The target was the tail fiber assembly protein from Xenorhabdus.

Target sequence: MNYYYYSPSQNAFYPYAMKRDYVNAGSWPDAGIDVAEAVFEKYTATPPMGKMRVAGADGLPAWGDIPPAPPPTPEERQQQAESQKWSLIQPIRGKIEPLQDAVYLDIATEEEKIALTEWHRYRLALYRVDCTTAPDVKWPEQPK

Starting minibinder sequence: DKKKKLKKILLKLIKTLAREIFYLFKQYKETNSKKSKRWIVQKIQQHKENFIIAIKKLKELER

Predicted complex (target, then binder):
Amino acid sequence: MNYYYYSPSQNAFYPYAMKRDYVNAGSWPDAGIDVAEAVFEKYTATPPMGKMRVAGADGLPAWGDIPPAPPPTPEERQQQAESQKWSLIQPIRGKIEPLQDAVYLDIATEEEKIALTEWHRYRLALYRVDCTTAPDVKWPEQPK
Amino acid sequence: DKKKKLKKILLKLIKTLAREIFYLFKQYKETNSKKSKRWIVQKIQQHKENFIIAIKKLKELER
Repeated sequence: MNYYYYSPSQNAFYPYAMKRDYVNAGSWPDAGIDVAEAVFEKYTATPPMGKMRVAGADGLPAWGDIPPAPPPTPEERQQQAESQKWSLIQPIRGKIEPLQDAVYLDIATEEEKIALTEWHRYRLALYRVDCTTAPDVKWPEQPK
Repeated sequence: DKKKKLKKILLKLIKTLAREIFYLFKQYKETNSKKSKRWIVQKIQQHKENFIIAIKKLKELER
């Protein structure tokens, strides 16, 4: 049930139902691989996020990455680093607050007291990260 | 129906070719290599020919 001819060099599908039309126009490809309708439907549909159809190493269609955007400017690199810094800081409150409550109520284990100290040091180190050094930002190591 | 199925195939092919031609024009503007530009122009021409063939067939089916 192979209704389509796929040309890897053209990265294009040629329905056999139209073969005569392509031959008459001189555009039926010299080489290719017969593929089923399911392959045609998959690789002519909307691509997955961040992907585009490419010719795979085996000569069949595949999803490849869209080429990368131009390199970010220094301002964009700094903003990306600041966004990363905030994304690392934001969840720390949820780690610290229960540990602080346990210490405040005088029911914290020794492990909880140590963890509270380590998360506080990590958050303080994150606040002090210098994002103007992007892309060479030095990130503190997260506690375990 | 074979006619309705062929129309659906043609419409999908036309949409795909138009999208790919647009992408190739974008690549043409962004590359500086003469060898790459010639390759891109060749691919644009091939896709345009296939687009015209599909349009012609679609018009024949609508008669």

Every structure and every effect on binding described here came from computation, not from an experiment.

The first step made three substitutions in the binder, Y23F/Q46L/I53L. Tyr23, on its first helix, had no lasting contact with the target. On its second helix, Gln46 rested against target Gln10, and Ile53 against target Asp21, Tyr22 and Ala25. Predicted binding held about level, and the starting design remained the current lead. Phe23 stayed out of contact, Leu46 still met Gln10, and Leu53 kept Tyr22 and Ala25 while losing Asp21, so the interface had apparently changed little.

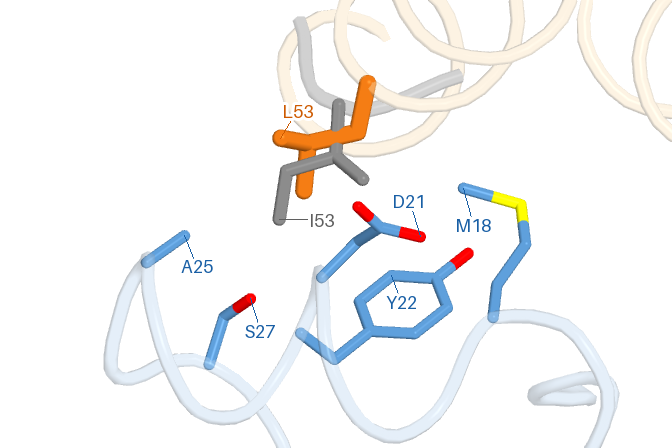
I53L near target Met18, Asp21, Tyr22 and Ala25, with the old side chain in gray, the new one in orange and target residues in blue. Throughout, dashed lines are the polar contacts of just the one model drawn; the description keeps to bonds found in a majority of the models.

Next came T16S, on the first helix, where Thr16 only grazed target Thr44. The complex was predicted to form more readily, and this design became the current lead. Ser16 settled against Thr44 and hydrogen-bonded to target Arg53. Binder Ile9 also reached target Phe40, while binder Arg19 gained target Pro47 and the backbone of Ala45. Shedding threonine's methyl group may have let the hydroxyl find a better angle.

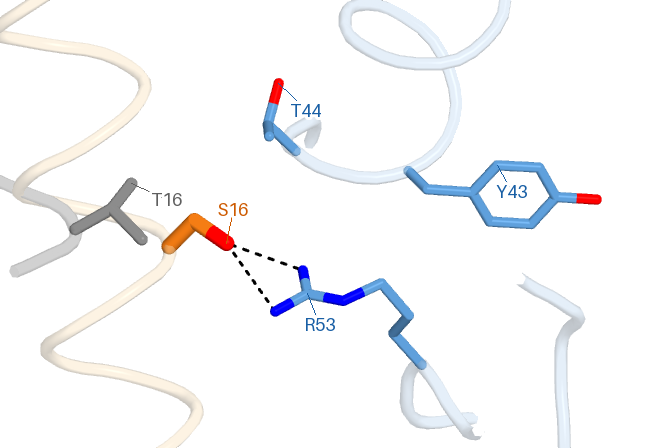
T16S beside target Tyr43, Thr44 and Arg53.

Step three was L13I/E20H/K57Y. Leu13 had leaned on target Pro15, Glu20 had formed a salt bridge with target Arg53, and Lys57 had lain against target Met18 while pairing with Asp21. The computed effect on binding was strongly unfavorable. The variant could not be placed reliably on the target. Removing salt bridges from both helices was a plausible cause, though the altered branching at position 13 could also have mattered.

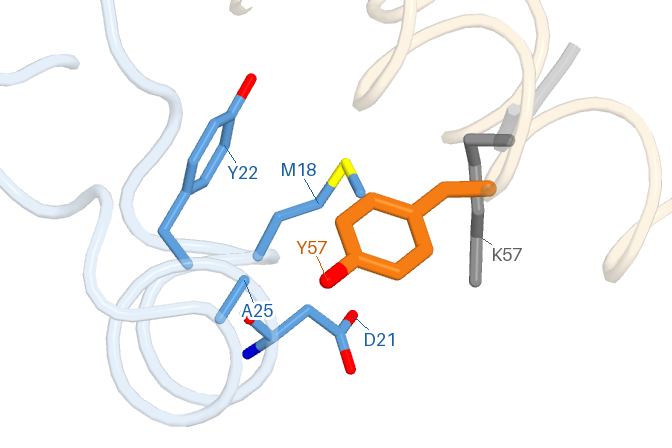
K57Y with target Met18, Asp21, Tyr22 and Ala25.

R19E/E20W/Q27R rearranged the charges along the first helix. Arg19 had touched target Pro47 and hydrogen-bonded to the backbone of Thr44 and Ala45, Glu20 had paired with target Arg53, and Gln27 had no regular partner. With these substitutions in place, the target was predicted to be engaged less well than by the current lead. Trp20 found target Asn11 and Met52, but neither Glu19 nor Arg27 held a contact. The new packing probably did not repay the lost polar interactions.

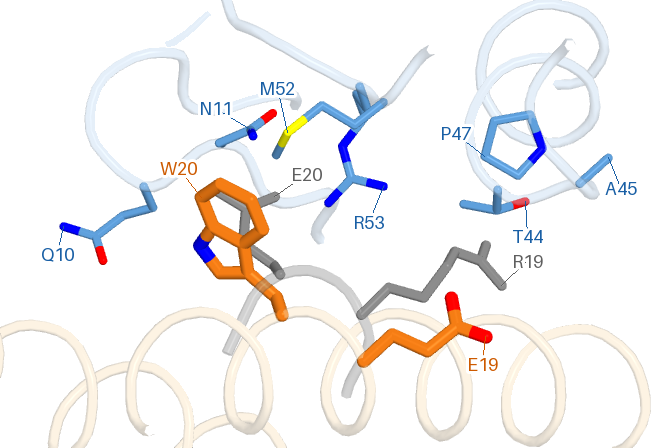
E20W and R19E among target Asn11, Thr44, Ala45, Pro47, Met52 and Arg53.

The fifth step combined K12L/H47F/K57R. Lys12 had lain against target Phe40 and formed a salt bridge with Glu41, His47 had hydrogen-bonded to the backbone of target Gln10, and Lys57 had met target Met18 and Asp21. Modelled binding stayed roughly put, and the substitutions were not kept. Leu12 retained Phe40, Phe47 brushed target Gln10, Asn11 and Ala12, and Arg57 preserved the Asp21 bridge but sat near the like charge of target Arg20. Binder Lys8 took over the pairing with Glu41, which may have cushioned the loss of Lys12.

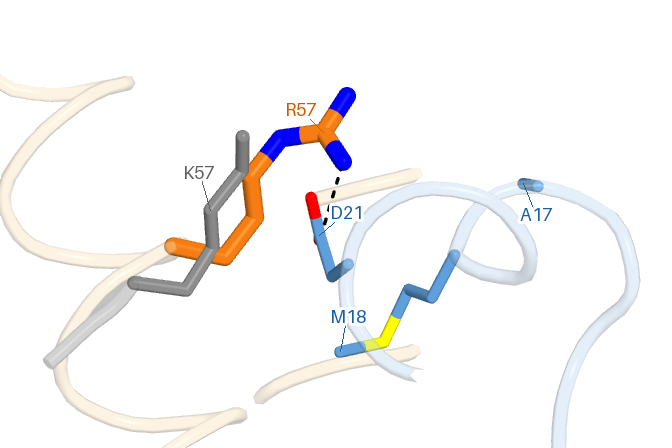
K57R next to target Ala17, Met18 and Asp21.

K12E then reversed the charge of the binder lysine that touched target Phe40 and Glu41. Predicted binding worsened. No dependable arrangement of the complex emerged, but a glutamate facing Glu41 would be expected to turn attraction into repulsion.

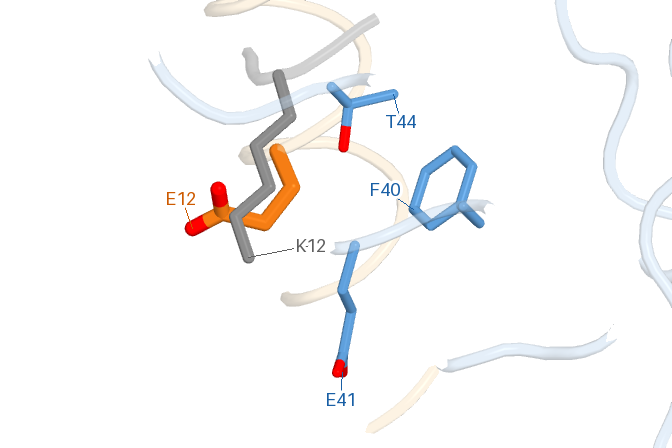
K12E alongside target Phe40, Glu41 and Thr44.

S16A removed the hydroxyl from Ser16, which had sat against target Thr44 and bonded to Arg53. The complex was expected to form less readily. Ala16 touched target Phe40 and Thr44, and the binder shifted: its Leu13 met Phe40 in place of Ile9 and Lys12, its Lys12 paired with target Glu37, and its Arg19 let go of target Ala45. The result suggested that serine's hydrogen bond was worth more than the packing a methyl group could offer.

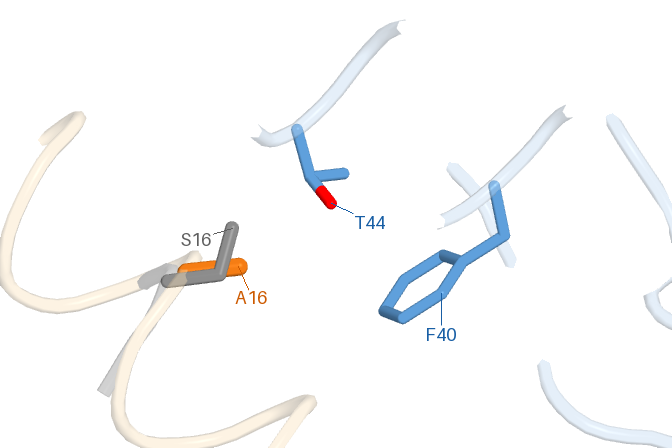
S16A with target Phe40 and Thr44, the old binder overlaid on the new pose.

In step eight, E20Q neutralized the binder glutamate that paired with target Arg53. Its predicted effect on binding was unfavorable. Gln20 still hydrogen-bonded to Arg53 and also touched target Thr44, but the binder moved, gaining some contacts while losing the bonds from its Ser16 to Arg53 and its Arg19 to target Ala45. A neutral amide seemed a poor stand-in for a negative charge beside this arginine.

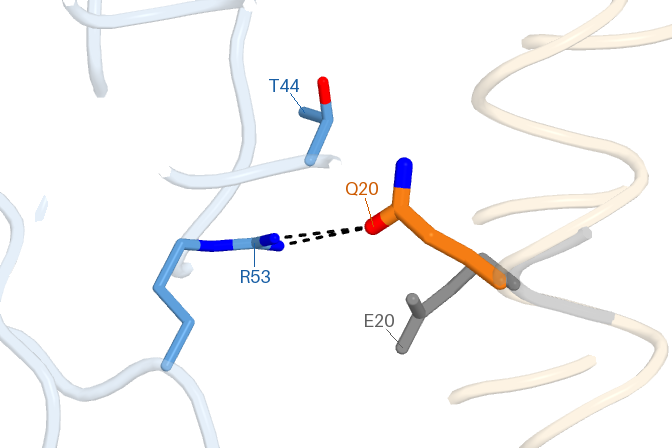
E20Q with target Thr44 and Arg53, the old binder overlaid on the new pose.

N50G, on the second helix, removed a side chain that had hydrogen-bonded to target Tyr14 and nestled against both Tyr14 and Tyr22. In the model, the variant engaged the target less well than the current lead did. Gly50 made only glancing contact with Tyr22. The missing interactions likely explained the decline, and glycine's flexibility may also have loosened the helix.

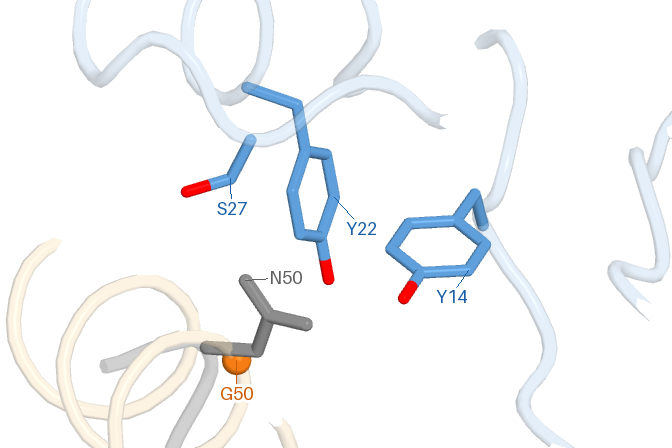
N50G near target Tyr14, Tyr22 and Ser27.

S16Q put a longer polar side chain where Ser16 had met target Thr44 and Arg53. Predicted binding went down sharply. With no trustworthy placement of the binder, there were no new contacts to explain why, although glutamine may have carried its polar group too far out to copy serine's bond.

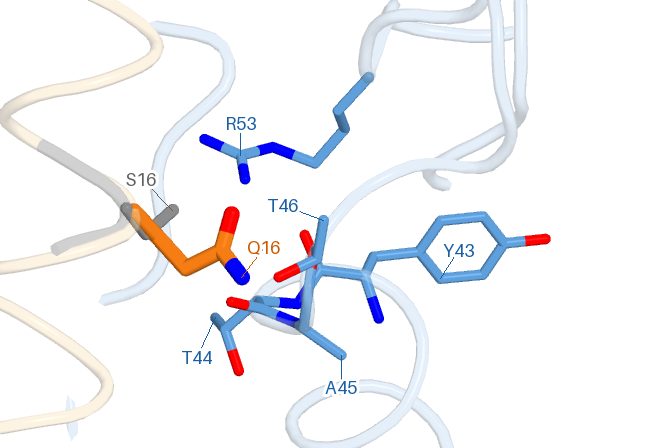
S16Q near target Tyr43, Thr44, Ala45 and Arg53, the variant overlaid on the earlier design's pose.

Step eleven, R19I, replaced the binder arginine that reached target Pro47 and the backbone of Thr44 and Ala45. Computed binding weakened. Ile19 made no consistent contact, much like Glu19 earlier. Neither side chain could donate hydrogen bonds to backbone carbonyls, which was probably arginine's contribution here.

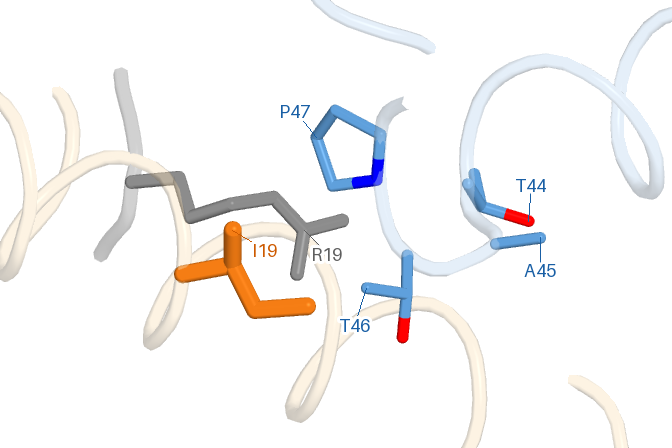
R19I beside target Thr44, Ala45, Thr46 and Pro47.

L13R introduced a charge where binder Leu13 had rested on target Pro15. The complex was predicted to form far less readily, and its geometry was left uncertain. The target surface around Pro15 was rich in aromatic rings, and burying a charged group there would presumably be costly.

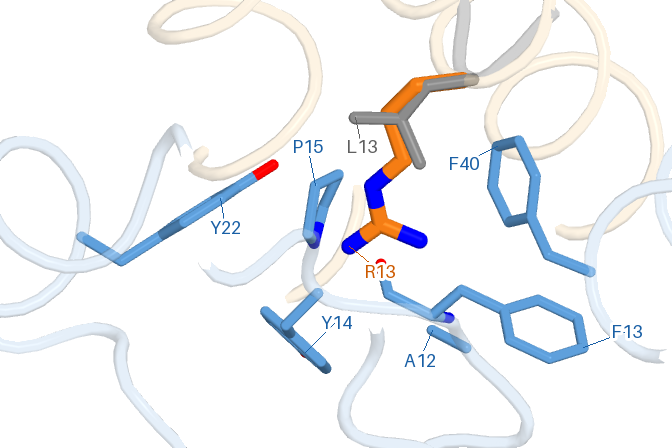
L13R among target Phe13, Tyr14, Pro15, Tyr22 and Phe40, the variant overlaid on the earlier design's pose.

I9W enlarged binder Ile9, which had fitted against target Tyr4, Pro15 and Phe40. The modelled effect on binding was highly unfavorable. No convincing bound structure was obtained, so the reason remained a guess: the rigid indole may have been too bulky for this spot.

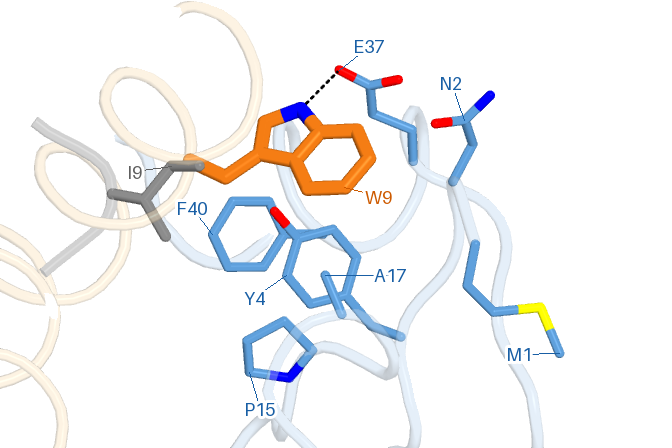
I9W with target Asn2, Tyr4, Pro15, Glu37 and Phe40.

S16E placed an acid at the binder serine that touched target Thr44 and bonded to Arg53. With it in place, predicted engagement of the target was much poorer than with the current lead. The binder found no well-defined position, despite the apparent chance of a salt bridge. Together with glutamine, this suggested that long, flexible polar side chains did not suit the site.

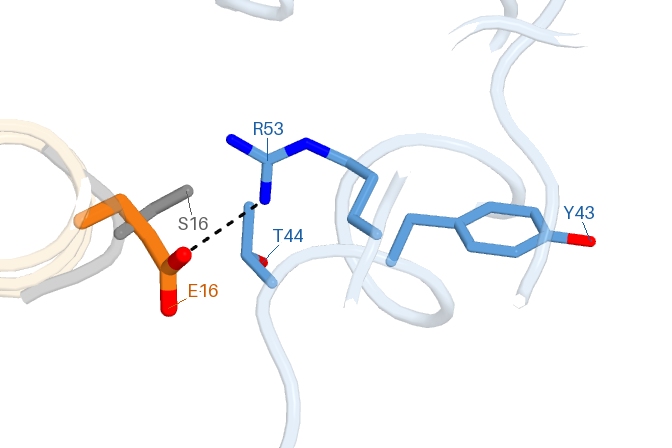
S16E beside target Tyr43, Thr44 and Arg53.

S16W exchanged the same serine, with its contacts to target Thr44 and Arg53, for a large aromatic residue. Predicted binding went up greatly, and the variant became the current lead. Trp16 spread across target Ala12, Phe13, Phe40 and Thr44. The binder shifted, so that its Lys12 gained a salt bridge to target Glu37 and its Lys43 hydrogen-bonded to target Gln10. Its Ile9 and Lys12 left Phe40, and its Arg19 lost the bond to target Ala45. Size alone had evidently not been the trouble with glutamine and glutamate. A broad ring probably buried enough nonpolar surface to outweigh serine's hydrogen bond, as alanine could not.

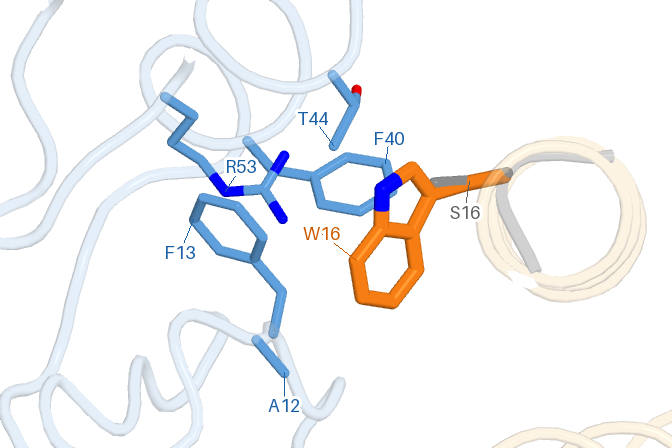
S16W with target Ala12, Phe13, Phe40, Thr44 and Arg53, the old binder overlaid on the new pose.

With Trp16 carried forward, L17Y changed the neighboring leucine, which had only skimmed target Tyr22. Binding worsened greatly in the prediction. The variant had no reliable docked position to inspect, but a tyrosine might have crowded the space between the binder and target Phe13 and Tyr22.

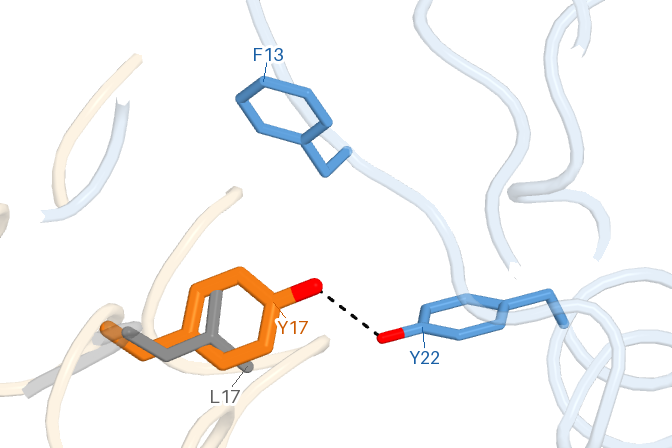
L17Y near target Phe13 and Tyr22.

Step seventeen was I9Y/L10I/N50D. In the current lead, Ile9 touched target Pro15 and Leu10 touched target Met18. Asn50 lay against target Tyr22, bonded to it through the backbone, and also hydrogen-bonded to target Ser27. The complex was expected to form much less readily, and it could not be modelled with confidence. An aromatic residue at position 9 recalled I9W, but with all three substitutions made together, none could be singled out.

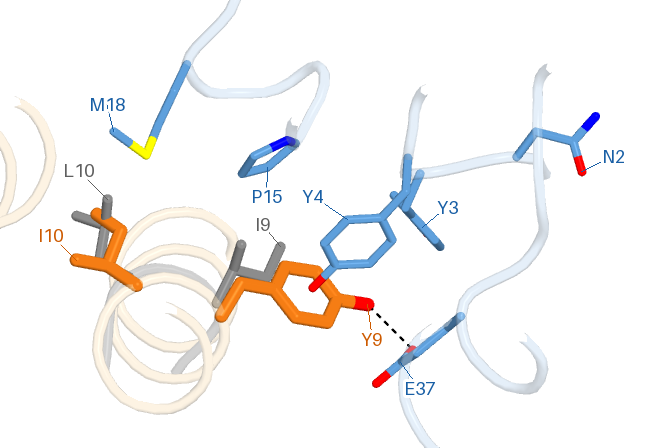
I9Y and L10I among target Asn2, Tyr4, Pro15, Met18 and Glu37.

L13Y/Q46L/H47F also altered both helices. Leu13 had rested on target Pro15, while Gln46 and His47 were just within reach of target Gln10 and Ala12, respectively. The predicted effect on binding was favorable, and all three substitutions entered the current lead. Tyr13 hydrogen-bonded to the backbone of target Phe13 and nestled among Phe13, Tyr14, Pro15, Met18, Tyr22 and Phe40. Leu46 and Phe47 made firmer contact with Gln10 and Ala12. Binder Asn50 traded its bond to target Ser27 for one to Tyr14, and binder Ile9 left Pro15.

Tyrosine seemed well matched to this aromatic patch, offering both a ring and an uncharged hydrogen-bonding tip. Still, it was never tested alone. Q46L and H47F had each appeared in a roughly neutral combination, but with other companions and before Trp16, so the gain belonged to the trio.

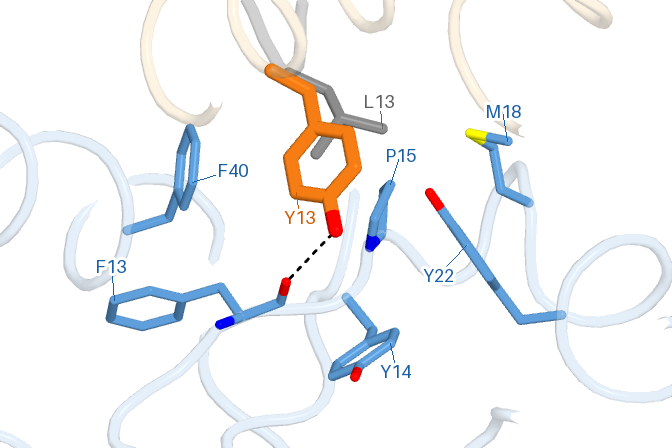
L13Y among target Phe13, Tyr14, Pro15, Met18, Tyr22 and Phe40.

S36H changed a serine on the binder's second helix that had no persistent contact with the target. The variant was predicted to engage the target about as well as the current lead, and it was not adopted. His36 found no partner either, probably because it lay too far from the interface.

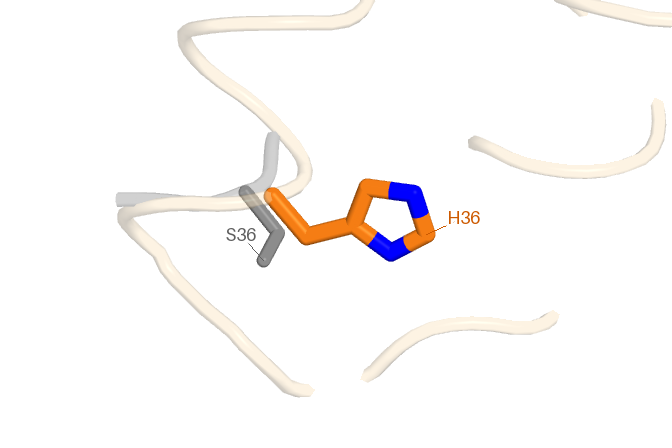
S36H, the old binder overlaid on the new pose, with no target residue close enough to draw.

The best design overall came from step eighteen and differed from the start by L13Y/T16W/Q46L/H47F. Its interface was modelled with confidence, and its predicted binding was far better than that of the starting design.

Final sequence: DKKKKLKKILLKYIKWLAREIFYLFKQYKETNSKKSKRWIVQKIQLFKENFIIAIKKLKELER

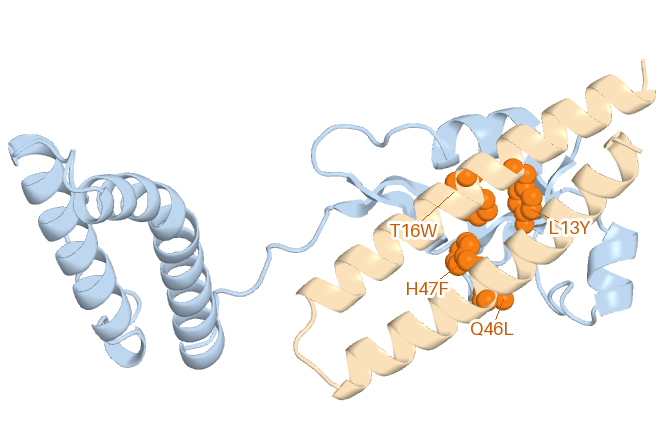
The whole final complex, with the target in pale blue, the binder in pale orange and the side chains that differ from the start as orange spheres.

For this target, the predictions favored a binder with aromatic residues at the center of its first helix. Tryptophan at position 16, covering target Ala12, Phe13, Phe40 and Thr44, gave the largest gain from a single substitution. Tyrosine at position 13 filled the adjoining patch around target Pro15 and Tyr22, and was favored together with nonpolar Leu46 and Phe47 on the second helix.

Around that center, the favored design kept complementary charges: binder Lys12 facing target Glu37 and Glu41, binder Glu20 facing target Arg53, and a positive residue at binder position 57 facing target Asp21. It also kept Asn50 against target Tyr14 and Tyr22, and aliphatic residues at positions 9 and 10. Arginine was preferred to isoleucine at binder position 19, though that comparison came before Trp16, and Arg19 was not among the final contacts.

The predictions argued against an acid at binder position 12, arginine at 13, and alanine, glutamine or glutamate at 16, as well as against removing the charge at 20 or the side chain at 50. Nor did they reward bulk everywhere: tryptophan at 9 and tyrosine at 17 each sharply reduced predicted binding, so large rings were favored only where the target appeared to have room for them.